Q: What stands out about this binding site?

A: A glutamate on a helix, which four residues of the starting nanobody contact at once. One of them is an arginine of opposite charge. Around that glutamate lie greasy patches and more acidic residues. The target is a DNA starvation/stationary phase protection protein from the Terrabacteria group. Every structure and binding outcome discussed here is a computational prediction, not a measurement.

Q: These are the two chains, each numbered sequentially from its first residue.
Target: MLESKLNNLLSDYVVLSHKTQNFHWYVKGTGFFAAHAALETLYDQTFDTIDEIAEQILMVGGKPVASLAEFAKLASIEEAPAQYIEPIEAYGILKADYEKVLAEVKDVKAAAEEAGVDLIAGAMDELIASLSKSVWMLSQSLL
Starting nanobody: DVQLQASGGGSVQAGGSLRLSCVASQNITKFVILGWYRQVPGSQRERVALIVDDLLIYAGSVEGRFTISRDNAKNSIYLQMNNLKPEDSAVYYCRAIGPGWYWGQGTQVTVSS

Predicted complex (target, then binder):
């Protein structure tokens, strides 16, 4: 069902956004300055996307979930603990998370196309492009 | 909770080899990152080798000499250490990151000149 898939995606973006901010706070060691900046950029991008997804749910007559408890319940992205982390560990975790969200966005797109909801299918295309670029950049950071 | 038990440390002469093992109490296929770190007293732990999904990543100081591997059936991670140098002497710790972040207890490696 398209609305439930959109709320799962919204919840994953909320958790991913905060997780990236957690890494921004706790990253340490070699490459700190570059990682601190890169993690902030990724956090800002994912945070901005939360609002876009929630508004898209509203625009198609759905009801976005809106409490932190419900986001944590629905999300498949695992939170990170409050622990120091090296940049390469953070990039590895985020690459896996971004790949998971990318697959989820493609699944949402397929459901939107089947339901004939052009607004959502178009929005998912934009997320696919953004997430694919981020996955590529994260992959390059691990080589 | 996941427990990681490292073993295989010991004393060797420079140029020698050791193989470290780390056995997890649960299925290791759930972890995004598996790896080995080392620590010399008075220093921070430093990365030695990681498995990130299918990617193998080595510290420059050990590349070509150390090989990290995994055996999912045995829930085990290995570090084959060849051509050991005195500067490789440290306590080696295994690491697992995924649903939960875990460190193993260390195993001492001592390389004499």
């Amino acid at each position: 069902m398209l609305e439930s898939k959109l709320n799962n995606l919204l919840s994953d973006y909320v958790v991913l956004s905060h997780k990236t901010q957690n890494f921004h706070w706790y990253v340490k060691g070699t490459g700190f300055f570059a990682a601190h900046a890169a993690l902030e950029t990724l956090y800002d991008q994912t945070f901005d996307t939360i609002d876009e997804i929630a508004e898209q749910i509203l625009m198609v007559g759905g009801k976005p979930v809106a409490s932190l408890a419900e986001f944590a319940k629905l999300a498949s992205i695992e939170e990170a603990p409050a622990q120091y982390i090296e940049p390469i560990e953070a990039y590895g975790i985020l690459k896996a998370d971004y790949e998971k969200v990318l697959a989820e966005v493609k699944d949402v797109k397929a459901a939107a196309e089947e339901a004939g909801v052009d607004l959502i299918a178009g929005a998912m295309d934009e997320l696919i492009a953004s997430l694919s670029k981020s996955v590529w950049m994260l992959s390059q950071s691990l080589l | 909770d996941v427990q990681l038990q490292a073993s295989g440390g010991g004393s060797v002469q420079a140029g020698g080899s050791l193989r470290l093992s780390c056995v997890a109490s649960q299925n290791i296929t759930k972890f995004v990152i598996l790896g080995w770190y080392r620590q010399v007293p008075g220093s921070q732990r430093e990365r030695v080798a990681l498995i990130v999904d299918d990617l193998l990543i080595y510290a420059g100081s050990v590349e070509g000499r150390f090989t990290i591997s995994r055996d999912n059936a045995k829930n085990s991670i290995y570090l084959q250490m060849n051509n050991l140098k005195p500067e490789d002497s440290a306590v080696y710790y295994c690491r697992a990151i995924g649903p939960g972040w875990y460190w193993g207890q260390g195993t001492q490696v001592t390389v004499s000149s």
Which residues make the contacts?

A: The glutamate is target Glu89. Binder Arg95 forms a salt bridge with it, Tyr37 hydrogen-bonds to it, and Ile33 and Ile97 pack against it. Binder Trp101, in CDR3, covers target Phe23, Ala80, Pro81, Gln83, Ile85 and Ile93. In CDR2, Val52 lies on Gly92, Leu55 and Ile57 reach Leu142, and Asp53 sits near Glu99, a like charge.

Q: The first round combines Ile33→Leu in CDR1, Ile57→Phe in CDR2 and Trp101→Gln in CDR3. How does it fare?

A: It is predicted to bind much worse, so the starting design remains the template. The model gives no reliable placement for the new side chains, so their contacts can't be compared. One likely factor is that polar Gln101 suits the greasy surface under Trp101 poorly, but the three substitutions are not separated.

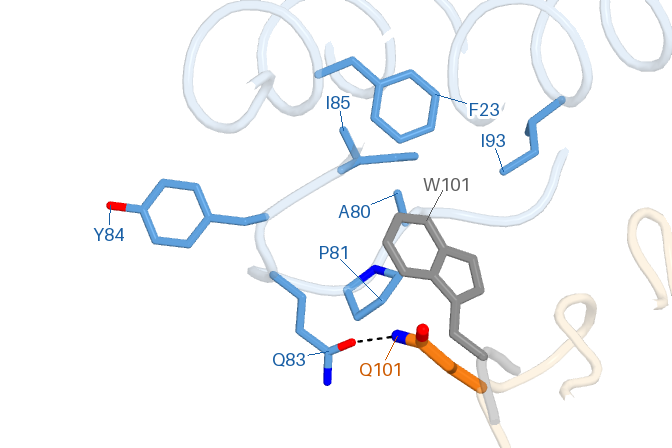
Close-up of Trp101→Gln, with the old side chain in gray, the new one in orange and target residues including Phe23, Pro81 and Ile85 in blue. These views use one predicted model apiece and draw its polar contacts as dashes; a bond that most other predictions lack is treated as absent in the text.

Q: What about Asp53→Gln in CDR2 with Trp101→Phe in CDR3?

A: This pair is predicted to improve binding, and it becomes the template. Asp53 had faced Glu99 with the same negative charge; Gln53 instead hydrogen-bonds to target Lys95 and Glu99 and packs on Ala96. Phe101 keeps Phe23, Pro81, Gln83 and Ile85 but gives up Ala80 and Ile93, while binder Pro99 gains contact with Glu78. Relief of the charge clash may help, though the round doesn't show which substitution matters.

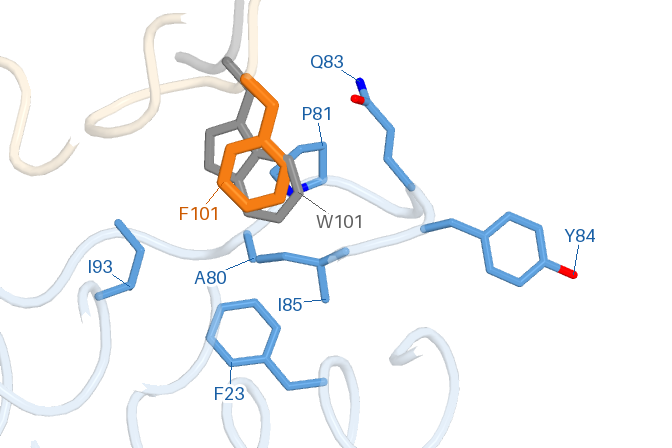
Close-up of Trp101→Phe beside target Phe23, Pro81, Gln83 and Ile85.

Q: Next come two CDR3 substitutions, Ile97→Val and Pro99→Ser. What is the outcome?

A: The double substitution is computed to be favorable, and the template now carries Val97 and Ser99. Val97 still packs on target Ile93 but loses Glu89, Ser99 stays against Glu78, and Phe101 lets go of Phe23. Contacts are lost rather than gained, so they don't explain the improvement.

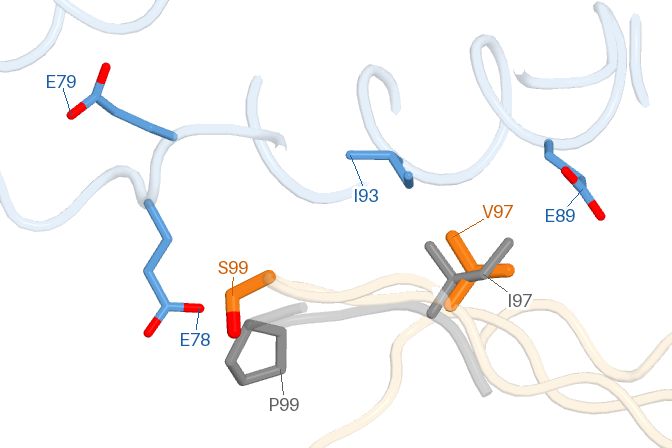
Close-up of Pro99→Ser and Ile97→Val near target Glu78, Glu89 and Ile93.

Q: How do Leu50→Phe in CDR2, Gly98→Ala and Ser99→His in CDR3 do together?

A: They are predicted to be strongly deleterious, and the template stands. Yet Phe50 packs on target Ile88 and Glu89, where Leu50 made only slight contact with Ile88. His99 adds a hydrogen bond to Glu78, and Ala98 touches Ile93 as lightly as Gly98 did. The listed contacts leave the loss unexplained.

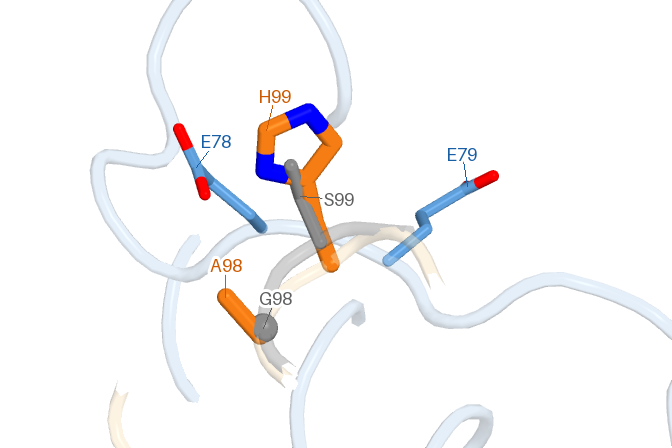
Close-up of Ser99→His and Gly98→Ala near target Glu78 and Glu79.

Q: And Val52→Gln in CDR2 with Val97→Tyr and Ser99→Arg in CDR3?

A: By the model, this version is much less likely to bind, and it is not carried forward. Tyr97 keeps Ile93 and adds a hydrogen bond to target Lys19, Arg99 still packs on Glu78, and Ile33 gains Ile93. Against that, Gln52 only grazes Ile88, Gly92 and Leu142, and Leu55 loses Leu143. Swapping a greasy side chain for a polar one at 52 may contribute, but the round can't single it out.

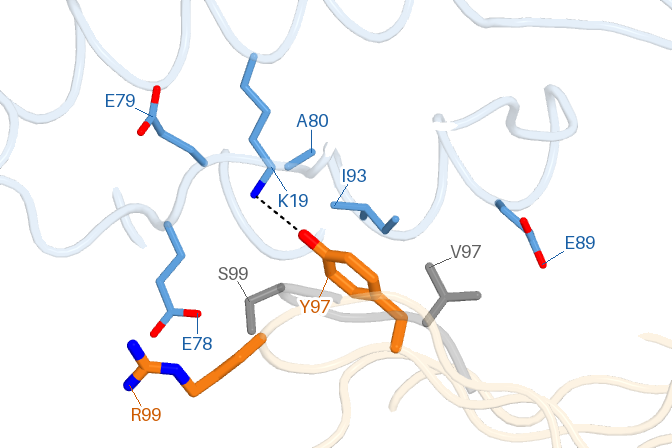
Close-up of Val97→Tyr and Ser99→Arg near target Lys19, Glu78 and Ile93.

Q: What do Gly98→Pro and Ser99→Asp, neighbors in CDR3, do to the template?

A: They are predicted to impair binding severely, so the template is unchanged. Gly98 had made a light contact with Ile93 and Ser99 had packed on Glu78, but the model offers no dependable position for either replacement. Asp99 would bring negative charge towards Glu78, a plausible source of repulsion.

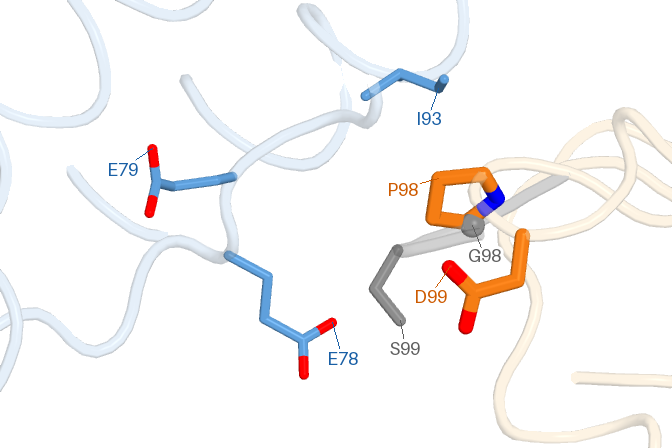
Close-up of Ser99→Asp and Gly98→Pro laid onto the earlier design's pose, near target Glu78, Glu79 and Ile93.

Q: Suppose Ile33→Asp in CDR1 joins Val97→His in CDR3?

A: Binding is predicted to be far worse, and the template stays put. Ile33 packs on Glu89 and Val97 on Ile93; where their replacements would settle is uncertain. An acidic residue at 33 would probably be repelled by Glu89, though His97 could share the blame.

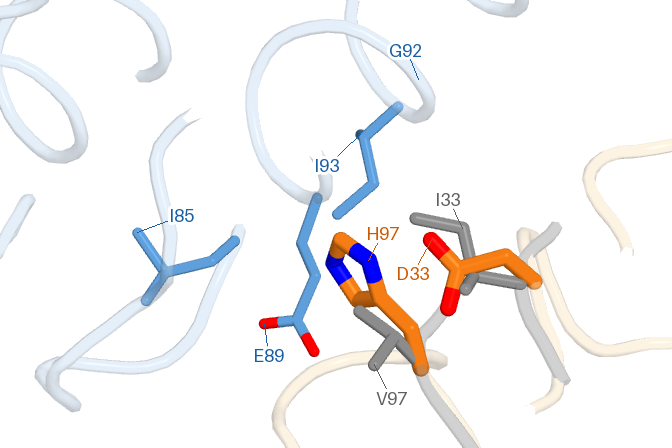
Close-up of Val97→His and Ile33→Asp laid onto the earlier design's pose, near target Glu89 and Ile93.

Q: How does the template take Ile33→Val in CDR1 with Gln53→Asp in CDR2?

A: The pair is predicted to be neutral, about level with the template, which is kept. Val33 packs on Glu89 just as Ile33 did. Asp53 loses the contacts of Gln53 with Lys95, Glu99 and Ala96 and again puts like charge near Glu99. Either 53 matters little here or Val33 offsets a cost; the round can't say which.

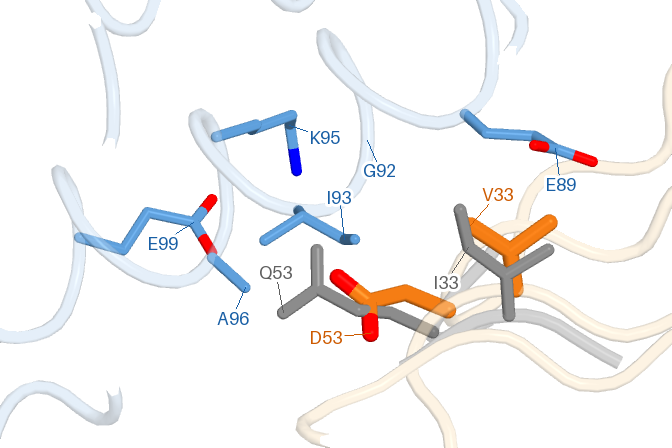
Close-up of Gln53→Asp and Ile33→Val near target Glu89, Lys95 and Glu99.

Q: What follows from Ile33→Asn in CDR1 and Val52→Ala in CDR2?

A: This combination is computed to be highly unfavorable, and the template holds. Asn33 still packs on Glu89 and its side chain hydrogen-bonds to that residue's backbone. Tyr37 and Arg47 also gain polar contacts with target Glu86, and Val32 reaches Gly92. However, Ala52 has no steady contact and Gln53 loses Lys95. The smaller side chain at 52 may leave the greasy surface less well covered.

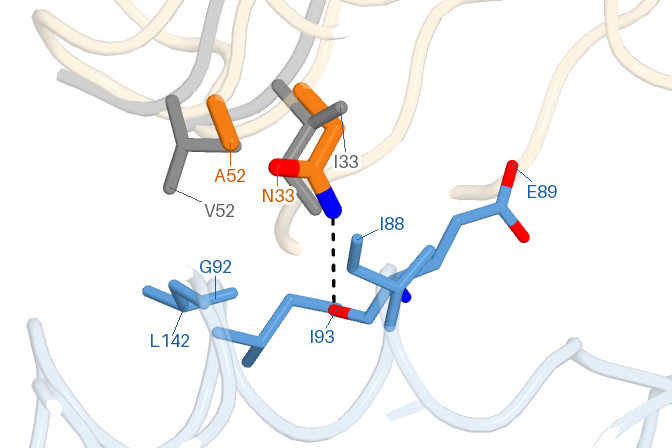
Close-up of Ile33→Asn and Val52→Ala near target Glu89, Gly92 and Leu142.

Q: In CDR3, what happens with Arg95→Val and Phe101→His?

A: The change is predicted to weaken binding greatly and is dropped. Val95 has no steady contact, so the salt bridge to Glu89 is gone. His101 hydrogen-bonds to Glu89 and packs on it and Ile85, but loses Pro81, Gln83 and Ile93; Ser99 also leaves Glu78. Loss of the positive charge facing Glu89 is a likely contributor.

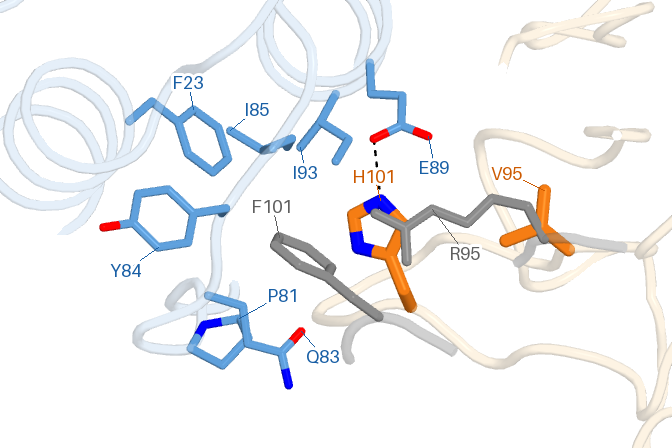
Close-up of Phe101→His and Arg95→Val near target Pro81, Ile85 and Glu89.

Q: Now Ile33→Val in CDR1, Leu55→Ile in CDR2 and Gly100→Glu in CDR3. What does the model say?

A: It predicts better binding, and all three enter the template. Val33 keeps Glu89, Ile55 keeps Leu142 but drops Leu143, and Glu100 touches Pro81 as faintly as Gly100 did. Val52 gains Leu142, while Phe101 loses Ile93. These modest shifts don't show which substitution helps.

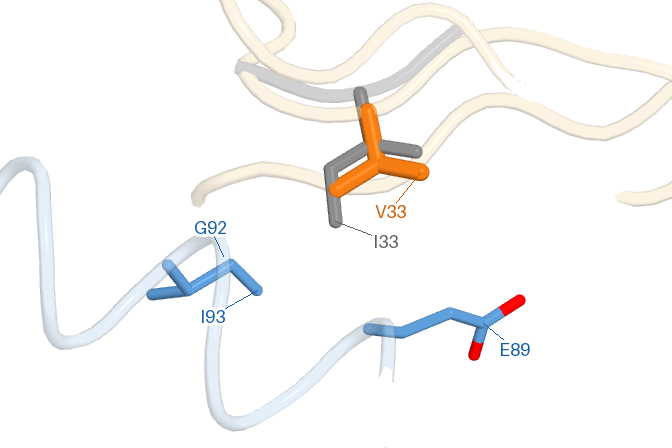
Close-up of Ile33→Val near target Glu89, Gly92 and Ile93.

Q: What is the effect of Ile55→Leu in CDR2 together with Phe101→Ile in CDR3?

A: Together they are predicted to bind worse, and the template is retained. Leu55 still packs on Leu142, but Val52 no longer does. Ile101 holds Pro81 and Gln83 without Ile85. Losing the flat aromatic ring at 101 may matter, though position 55 changes too.

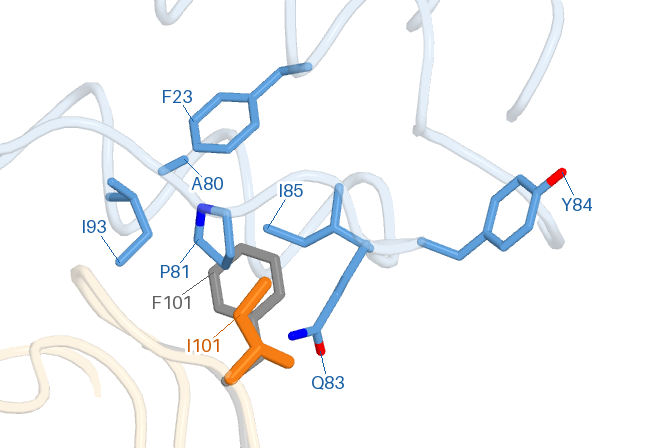
Close-up of Phe101→Ile near target Pro81, Gln83 and Ile85.

Q: And Val32→Thr and Val33→Met in CDR1, with Phe101→Leu in CDR3?

A: The trio is predicted to be badly deleterious, leaving the template as it was. Thr32 only brushes Gly92, Ile93 and Ala96, whereas Val32 packs on the latter two. Met33 keeps Glu89 and adds Gly92; Leu101 keeps Pro81 and Gln83 but not Ile85. Tyr37 also loses Glu86, and Val52 loses Leu142. More polar Thr32 may fit this greasy patch less well.

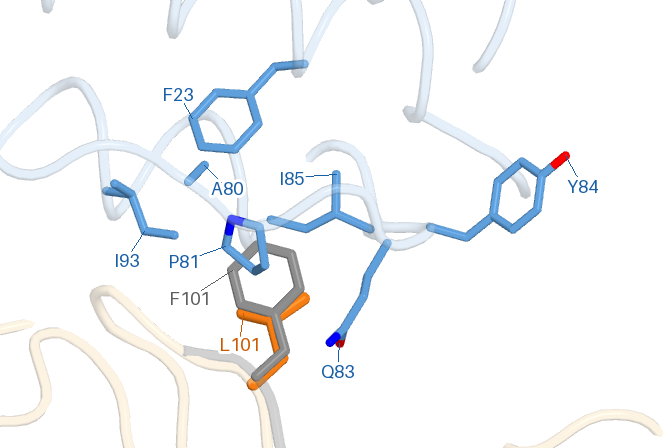
Close-up of Phe101→Leu near target Pro81, Gln83 and Ile85.

Q: How do Ser99→Pro and Phe101→Ile, both in CDR3, turn out?

A: They are predicted to impair binding, so neither is kept. Pro99 packs on Glu78 as Ser99 did, and Val97 gains Ile85. Ile101 itself loses Ile85, and Val52 loses Leu142. The missing aromatic ring is again a possible reason, with Pro99 not ruled out.

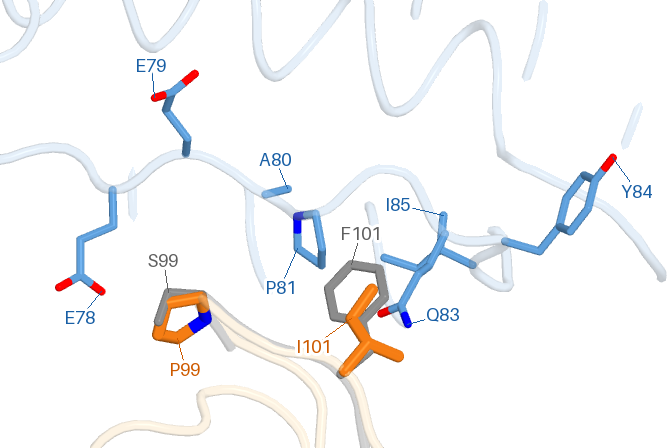
Close-up of Phe101→Ile and Ser99→Pro near target Glu78, Pro81 and Ile85.

Q: What if histidine goes in twice in CDR3, as Val97→His and Ser99→His?

A: The double histidine version is much less likely to bind, by the model, and the template persists. His97 keeps Ile93 but loses Glu89, and His99 has only faint contact with Glu78, Glu79 and Pro81. Arg95 gains packing on Glu89, while Tyr37 loses Glu86. Bulkier, more polar side chains may suit these two spots poorly.

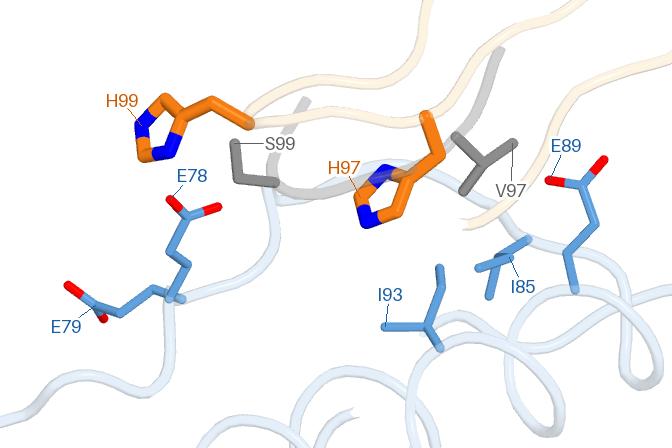
Close-up of Ser99→His and Val97→His near target Glu78, Glu89 and Ile93.

Q: What becomes of Val33→Asn in CDR1 with Phe101→Met in CDR3?

A: Predicted binding falls sharply, and the template is not replaced. Val33 packs on Glu89 and Phe101 on Pro81, Gln83 and Ile85, but the model can't place their successors dependably. Asn33 is more polar and Met101 lacks an aromatic ring; either could contribute.

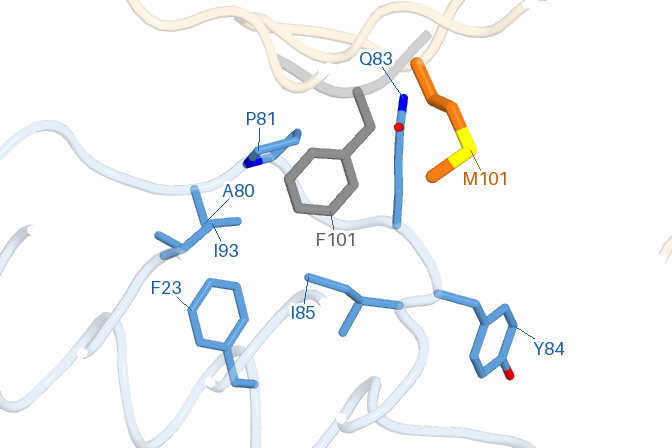
Close-up of Phe101→Met near target Pro81, Gln83 and Ile85.

Q: That was the last round. Which design is the overall best?

A: The template with Val33, Gln53, Ile55, Val97, Ser99, Glu100 and Phe101, predicted to bind far better than the starting nanobody.
Final nanobody: DVQLQASGGGSVQAGGSLRLSCVASQNITKFVVLGWYRQVPGSQRERVALIVQDILIYAGSVEGRFTISRDNAKNSIYLQMNNLKPEDSAVYYCRAVGSEFYWGQGTQVTVSS

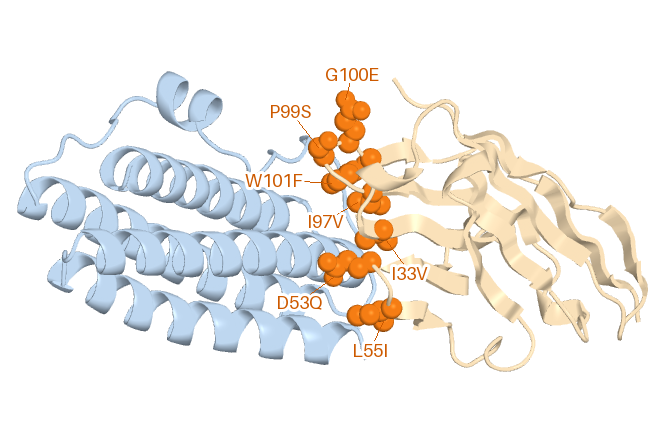
The whole final complex, with the target in pale blue, the binder in pale orange and the side chains that differ from the start as orange spheres.

Q: What does this target want from a binder?

A: The predictions favor Arg95 facing Glu89, since its one replacement, Val, comes with a heavy loss. They favor an aromatic residue at 101 over Pro81, Gln83 and Ile85: Phe sits in the best design, while Gln, His, Ile, Leu and Met all appear in losing rounds. At 33 and 97, Val or Ile is the safer choice; Asp or Asn at 33, and His or Tyr at 97, accompany large losses. Val at 32 and 52 keeps greasy contact with the helices, and Ile or Leu at 55 reaches Leu142.

Near Glu78, small Ser99 is favored over His, Arg or Asp, and Gly98 is best left alone. Gln53 makes good polar contacts, but Asp there once came out level, so its value is unsettled. Glu100 touches little, and its role is unclear. Avoid adding negative charge beside the target's glutamates or polar groups over its greasy patches. Every round combined substitutions, so these are leanings for each position, not isolated effects.